# Mutating a minibinder against a helical bacterial protein

The starting design, an 89-residue minibinder, lay with its third and fourth helices along a helix of the target, a largely helical bacterial protein chain.

Target: MPIQQKRDFDINEQRRQTFLQSQKLSRKLQDDWVTLEKGQYPLTMKVSEINSKKVAILMKIDDINQANERWKKDTEQLRRNGVIK

Starting design: MSALEELAELLGVSPDEIVAEARAEAREQRERRRSGEPPRPPVSGSRSPRGRLLWMAIEAMAGAMQDGDIEEAERTLRRLVRWRRRRLQ

Modelled complex:
Amino acid sequence: MPIQQKRDFDINEQRRQTFLQSQKLSRKLQDDWVTLEKGQYPLTMKVSEINSKKVAILMKIDDINQANERWKKDTEQLRRNGVIK
Amino acid sequence: MSALEELAELLGVSPDEIVAEARAEAREQRERRRSGEPPRPPVSGSRSPRGRLLWMAIEAMAGAMQDGDIEEAERTLRRLVRWRRRRLQ
């Protein structure tokens, strides 16, 4: 089982790094949102453009949240199956 | 069919309801800018998927109402329609 345990470990580490990268992206998107909400944008930028950028941020955050929920479900299933602790 | 009408169909509401809520949001955004109130956090998992989609449409329309920029709103609403349909598959 050492080969199986090594493959399981590598899979879990790859999944952990993917989750951490998604968390960094989510925090960056939240920071971008605060910047737009504070009105820290060029004076020539229209409110419609600002709101469109805010909508794009919301879509990206929602996509990340959906992927993170899938990650959590997959991790729990692996733990129930004894693949990880 | 306009992006607003298509999005209203996906949401199960009339386009007029989206417009009315967007008008209220535009007023609120103008008041927040004048008062200097702290920014609101982005909508996250606290709303249903349908509720988040509605909120996004309201945000885009509110911007168009403040600027008269129908083309920017149409682009954003079209992106929302495509994004929502992709997630329903």

The binder's Met56, Leu80 and Trp83 covered a nonpolar patch formed by target Val55, Leu58 and Met59. Polar contacts flanked this patch, and a binder loop reached target Trp33. All structures and binding effects here were computed, not measured. Each step mutated the best binder so far, called the template, and was compared with it.

## 1. Position 72

Glu72Asn shortened a side chain that touched target Ser48 and Glu49 and hydrogen-bonded to Ser52. Predicted affinity was essentially unchanged, and the template stayed. Asn72 touched only Ser48, and binder Thr76 also lost its bond to Ser52, suggesting that these bonds were dispensable.

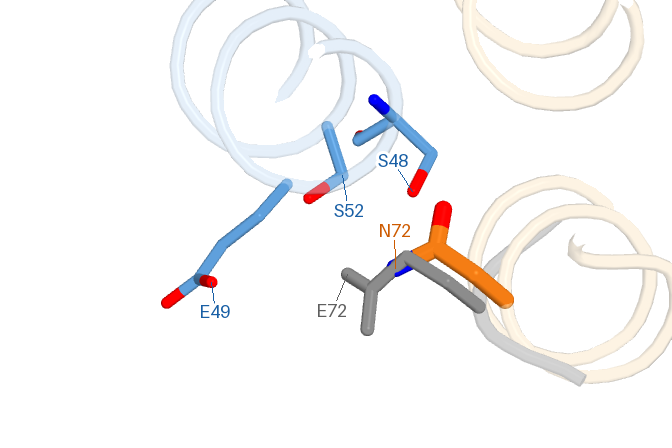
Glu72Asn beside target Ser48, Glu49 and Ser52, with the old side chain gray, the new one orange and target residues blue. Only one of the repeated predictions is pictured each time, with dashes for its possible hydrogen bonds; the discussion ignores those that don't recur across predictions.

## 2. Positions 42 and 55

Pro42Leu changed a loop residue resting on target Trp33 and Ile61, and Trp55Phe a third-helix residue that grazed Leu58. Predicted affinity rose, and the pair became part of the template. Both new side chains packed against target Trp33 and Leu58, with Leu42 also keeping Ile61. Fuller nonpolar packing probably helped, though neither mutation was tested alone.

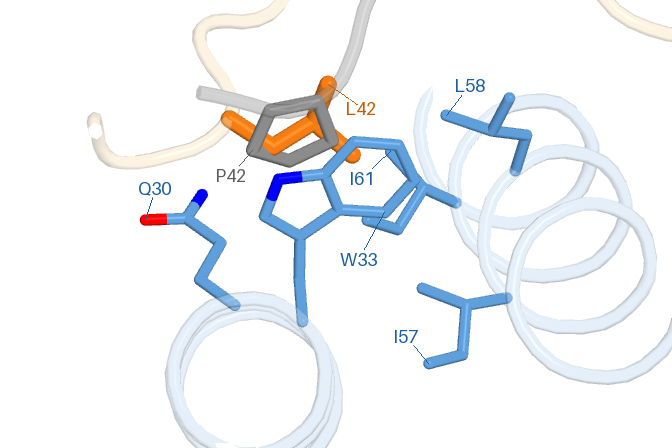
Pro42Leu near target Trp33, Leu58 and Ile61.

## 3. Positions 33 and 60

Arg33Phe and Ala60Phe replaced residues that only brushed target Val47 and Val55, respectively. By the model, this variant was far less likely to bind, and it was discarded. It could not be placed reliably on the target, perhaps because a ring did not fit the space of Ala60.

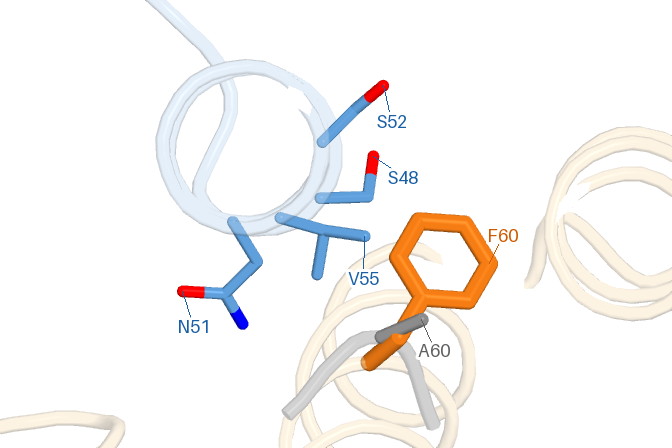
Ala60Phe near target Asn51, Ser52 and Val55.

## 4. Positions 56 and 72

Met56Tyr altered the residue covering target Val55, Leu58 and Met59, while Glu72Asp shortened the one beside Ser48, Glu49 and Ser52. Predicted binding was weaker, so the template stood. Tyr56 added a hydrogen bond to target Asp62, but Asp72 kept only its bond to Ser52. Binder Arg87 also lost its salt bridge to Asp62, and these losses may have outweighed the gain.

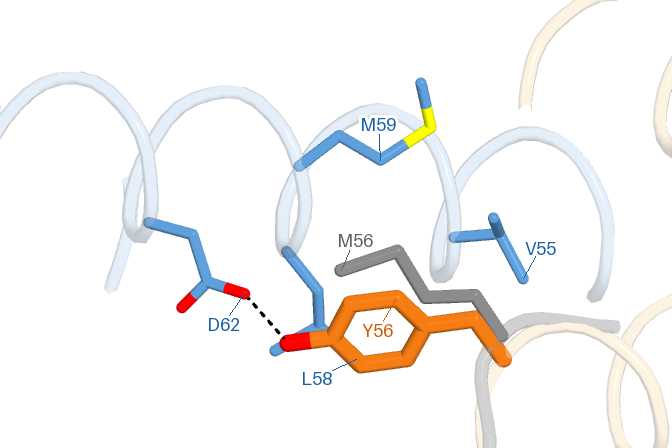
Met56Tyr with target Val55, Leu58, Met59 and Asp62.

## 5. Positions 39, 56, 69 and 79

This step combined Pro39Ser, Met56Ile, Asp69His and Arg79Asp. Pro39 had rested on target Val34, Glu37 and Lys38, Met56 on the nonpolar patch and Arg79 on Met59, while Asp69 paired with Lys46. Predicted affinity fell sharply, and the set was dropped. No credible complex emerged, possibly because packing and a salt bridge were disturbed together.

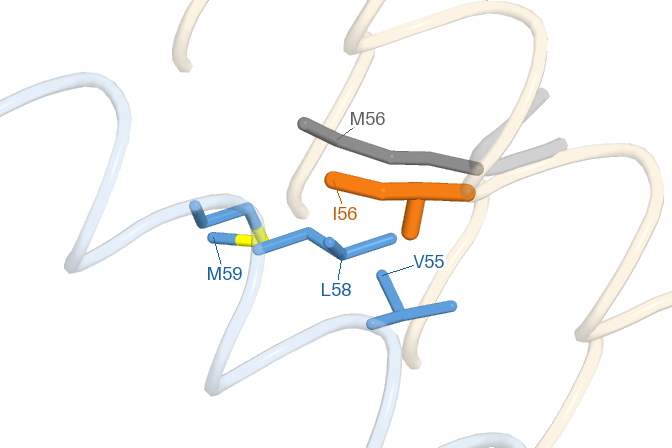
Met56Ile overlaid on the template's pose, by target Val55, Leu58 and Met59.

## 6. Positions 44, 56, 72 and 83

Ser44Gln, Met56Val, Glu72Gly and Trp83Leu came together. Ser44 had grazed target Asn65, Met56 covered the patch, Glu72 bonded to Ser52, and Trp83 lay over Met59 and Asp62 while bonding to Asp63. The combination was expected to reduce affinity and was not kept.

The binder shifted: Gln44 brushed target Glu37, Val56 met Trp33 and Lys54, Gly72 made no lasting contact, and Leu83 touched Leu58, Met59 and Asp62. Three smaller side chains may have anchored the original arrangement less well.

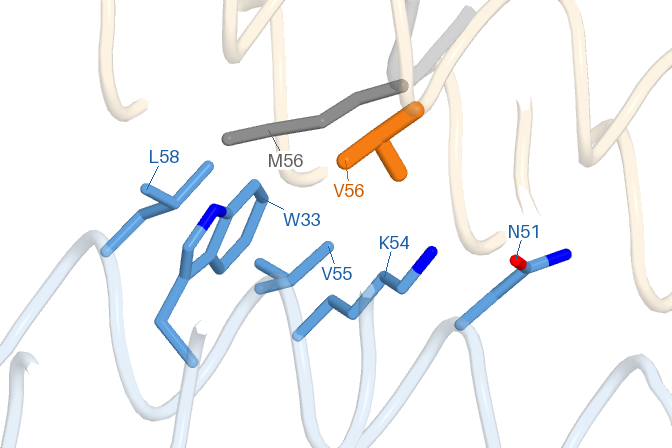
Met56Val near target Trp33, Lys54 and Val55, with the old binder overlaid on the new pose.

## 7. Positions 60 and 80

Ala60Pro changed a residue just reaching target Val55, and Leu80Lys one packed against Val55 and Met59. Predicted binding was much weaker, leaving the template in place. The variant had no dependable binding position. Proline could have distorted the third helix, and lysine brought a charge to a nonpolar surface.

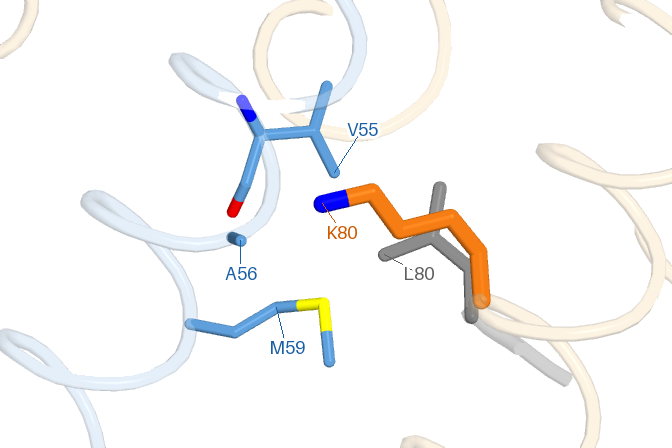
Leu80Lys overlaid on the template's pose, by target Val55 and Met59.

## 8. Positions 29, 42, 62 and 63

The mutations were Gln29Tyr, Leu42Lys, Ala62Leu and Gly63Leu. Gln29 had hydrogen-bonded to target Asn51, and Leu42 had packed against Trp33, Leu58 and Ile61. Ala62 and Gly63 skimmed Asn51, the glycine also bordering Val47 and Ser48. The model rated the variant much less likely to bind, and it was set aside. Its placement was uncertain; crowding near Asn51 or the charge at position 42 could have been responsible.

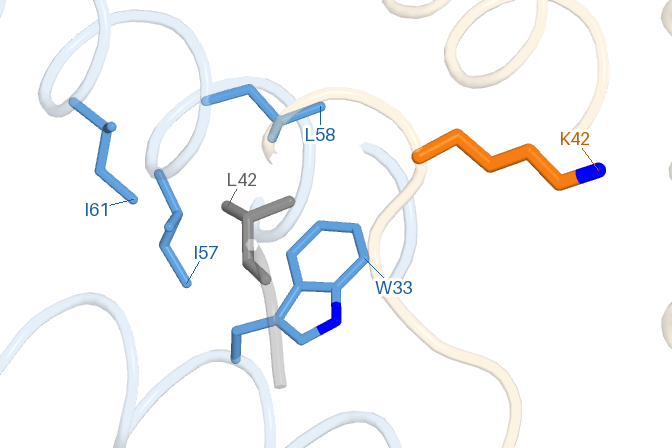
Leu42Lys overlaid on the template's pose, by target Trp33, Leu58 and Ile61.

## 9. Positions 52, 55, 66 and 87

Arg52Met and Arg87Asn replaced the salt-bridge partners of target Asp62 and, for Arg87, Asp63. Phe55His and Gln66Asn changed residues lying on target Trp33 and Leu58, and on Val47, respectively. A steep fall in predicted affinity ruled the set out. No reliable complex formed in the model, plausibly in part because the target's aspartates had lost both positive partners.

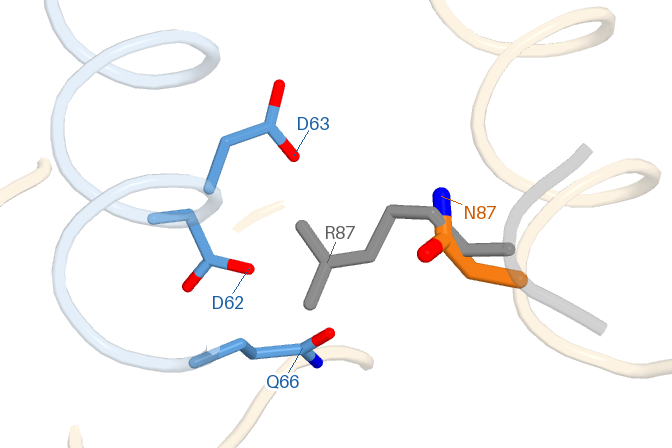
Arg87Asn overlaid on the template's pose, by target Asp62, Asp63 and Gln66.

## 10. Position 66

Gln66Ile changed a third-helix residue packed against target Val47. It was expected to reduce affinity greatly and was rejected. Ile66 still touched Val47, but binder Gln29 lost its bond to target Asn51, and binder Arg52 its salt bridge to Asp62. The local contact did not explain so large an effect.

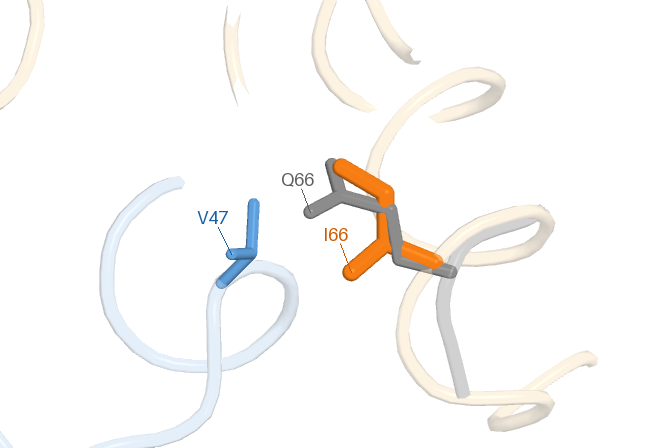
Gln66Ile beside target Val47, with the old binder overlaid on the new pose.

## 11. Position 56

Met56Tyr, now alone, replaced the methionine over target Val55, Leu58 and Met59. Predicted affinity held about level, and methionine was retained. Tyr56 again bonded to target Asp62, perhaps offset by lost packing elsewhere, including binder Phe55 on Leu58. This implicated Glu72Asp, or the combination, in step 4.

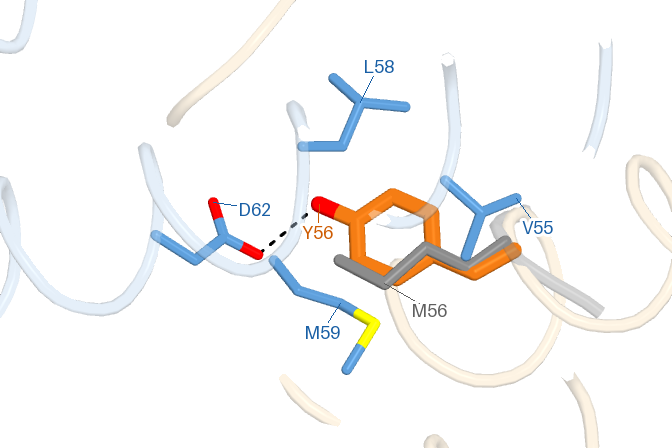
Met56Tyr with target Val55, Leu58, Met59 and Asp62.

## 12. Position 59

Glu59Tyr replaced a residue that touched target Asn51 and Val55 and formed a salt bridge with Lys54. Predicted binding was stronger, and this became the template. Tyr59 packed against target Trp33 and Lys54 and kept the backbone hydrogen bond with Asn51. New backbone bonds linked binder Arg40 to target Glu37, and binder Gly63 and Ala64 to Ser48. Reaching Trp33 probably helped, as may removing a charge that lay near Glu37 in the starting design.

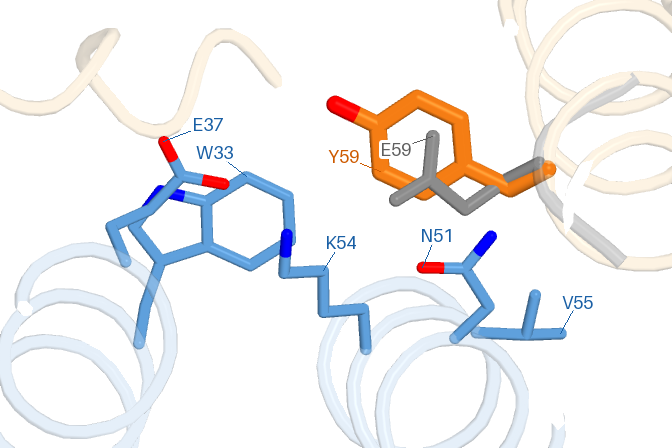
Glu59Tyr among target Trp33, Glu37, Asn51 and Lys54.

## 13. Positions 29, 42, 43 and 59

Gln29Glu, Leu42Ser, Val43Leu and Tyr59Leu were combined. Gln29 had bonded to target Asn51, Leu42 packed against Trp33, Leu58 and Ile61, and Tyr59 against Trp33 and Lys54; Val43 had no lasting contact. Predicted affinity rose, and all four were carried forward.

Glu29 grazed target Lys54, Ser42 hydrogen-bonded to Gln30 while touching Trp33, and Leu43 stayed clear. Leu59 packed against Trp33 and Val55, and binder Arg33 gained a bond to target Tyr41. The loop may have settled better, but no single mutation could be credited.

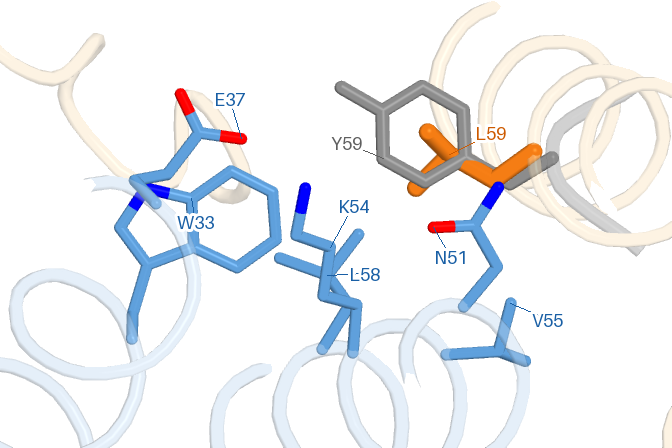
Tyr59Leu among target Trp33, Lys54 and Val55.

## 14. Positions 42 and 72

Ser42Trp replaced the serine against target Gln30 and Trp33, and Glu72Asn the glutamate against Ser48 and Ser52. Predicted binding weakened, so neither was adopted. Trp42 covered target Trp33, Leu58 and Ile61 without bonding to Gln30, and Asn72 touched only Ser48. Because Glu72Asn had been neutral in the starting design, the bulky tryptophan was the likelier cause.

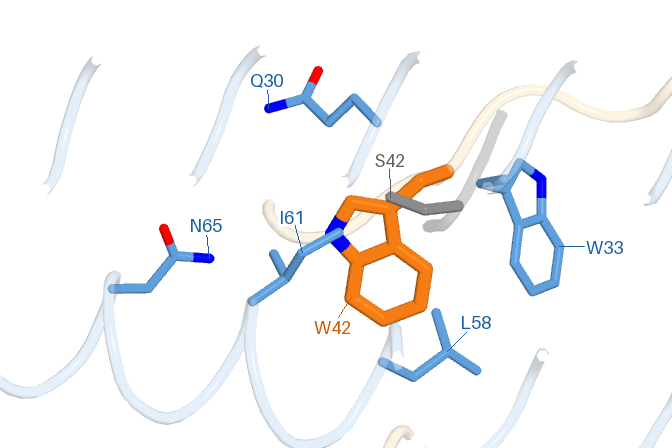
Ser42Trp near target Gln30, Trp33, Leu58 and Ile61.

## 15. Positions 32, 59, 63 and 83

This step joined Arg32Tyr, Leu59Ser, Gly63Phe and Trp83His. Arg32 had no stable contact, Leu59 lay on target Trp33 and Val55, Gly63 skimmed Val47, Ser48 and Asn51, and Trp83 covered Met59, Asp62 and Asp63. Predicted affinity dropped steeply, and the template was kept. The model found no trustworthy placement, perhaps reflecting lost nonpolar packing and crowding at position 63.

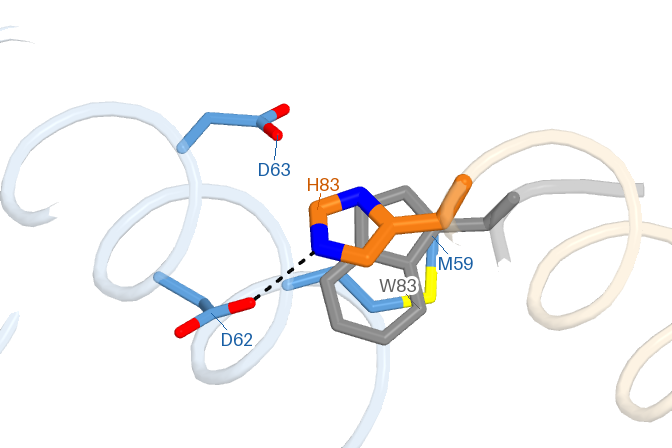
Trp83His beside target Met59, Asp62 and Asp63.

## 16. Position 72

Glu72Gln removed the charge from the residue touching target Ser48 and bonding to Ser52. Predicted binding was about the same, and glutamate stayed. Gln72 reproduced both contacts, suggesting that the charge mattered little.

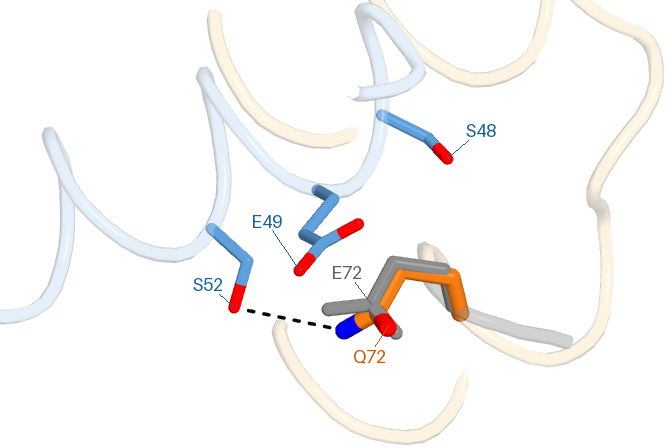
Glu72Gln beside target Ser48, Glu49 and Ser52.

## The final design and the target's preferences

The best design came from step 13 and differed from the start by Gln29Glu, Pro42Ser, Val43Leu, Trp55Phe and Glu59Leu. Its interface was modelled with confidence, and its predicted binding was far stronger than the starting design's.

Final design: MSALEELAELLGVSPDEIVAEARAEAREERERRRSGEPPRPSLSGSRSPRGRLLFMAILAMAGAMQDGDIEEAERTLRRLVRWRRRRLQ

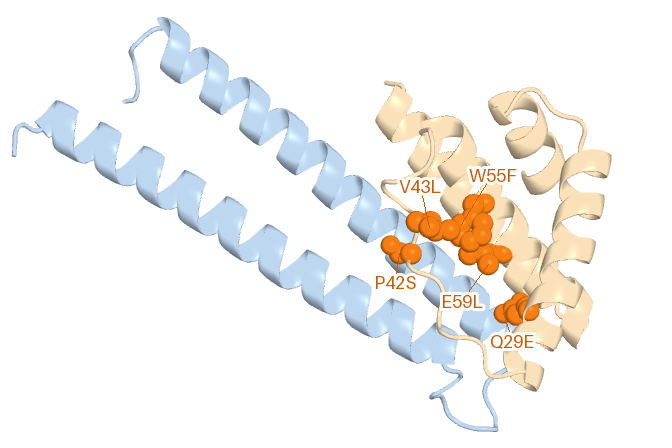
The final complex, with the target pale blue, the binder pale orange and side chains that differ from the start as orange spheres.

The predictions favored nonpolar cover for target Trp33, Val55, Leu58 and Met59, supplied by binder Phe55, Met56, Leu59, Leu80 and Trp83. The clearest single lesson was at position 59, where an uncharged side chain reaching Trp33 outperformed glutamate. Around this core, the favored designs paired binder Arg52 and Arg87 with the target's Asp62 and Asp63, binder Asp69 with Lys46, and binder Asp67 with Ser48. Position 42 accommodated leucine or serine, and position 72 tolerated asparagine or glutamine.

The predictions argued against isoleucine in place of binder Gln66. Less certainly, since these mutations came in groups, they disfavored bulk at positions 60 and 63, proline at 60, lysine at 42 or 80, tryptophan at 42, a smaller residue at 83, and loss of the arginines facing the target's aspartates.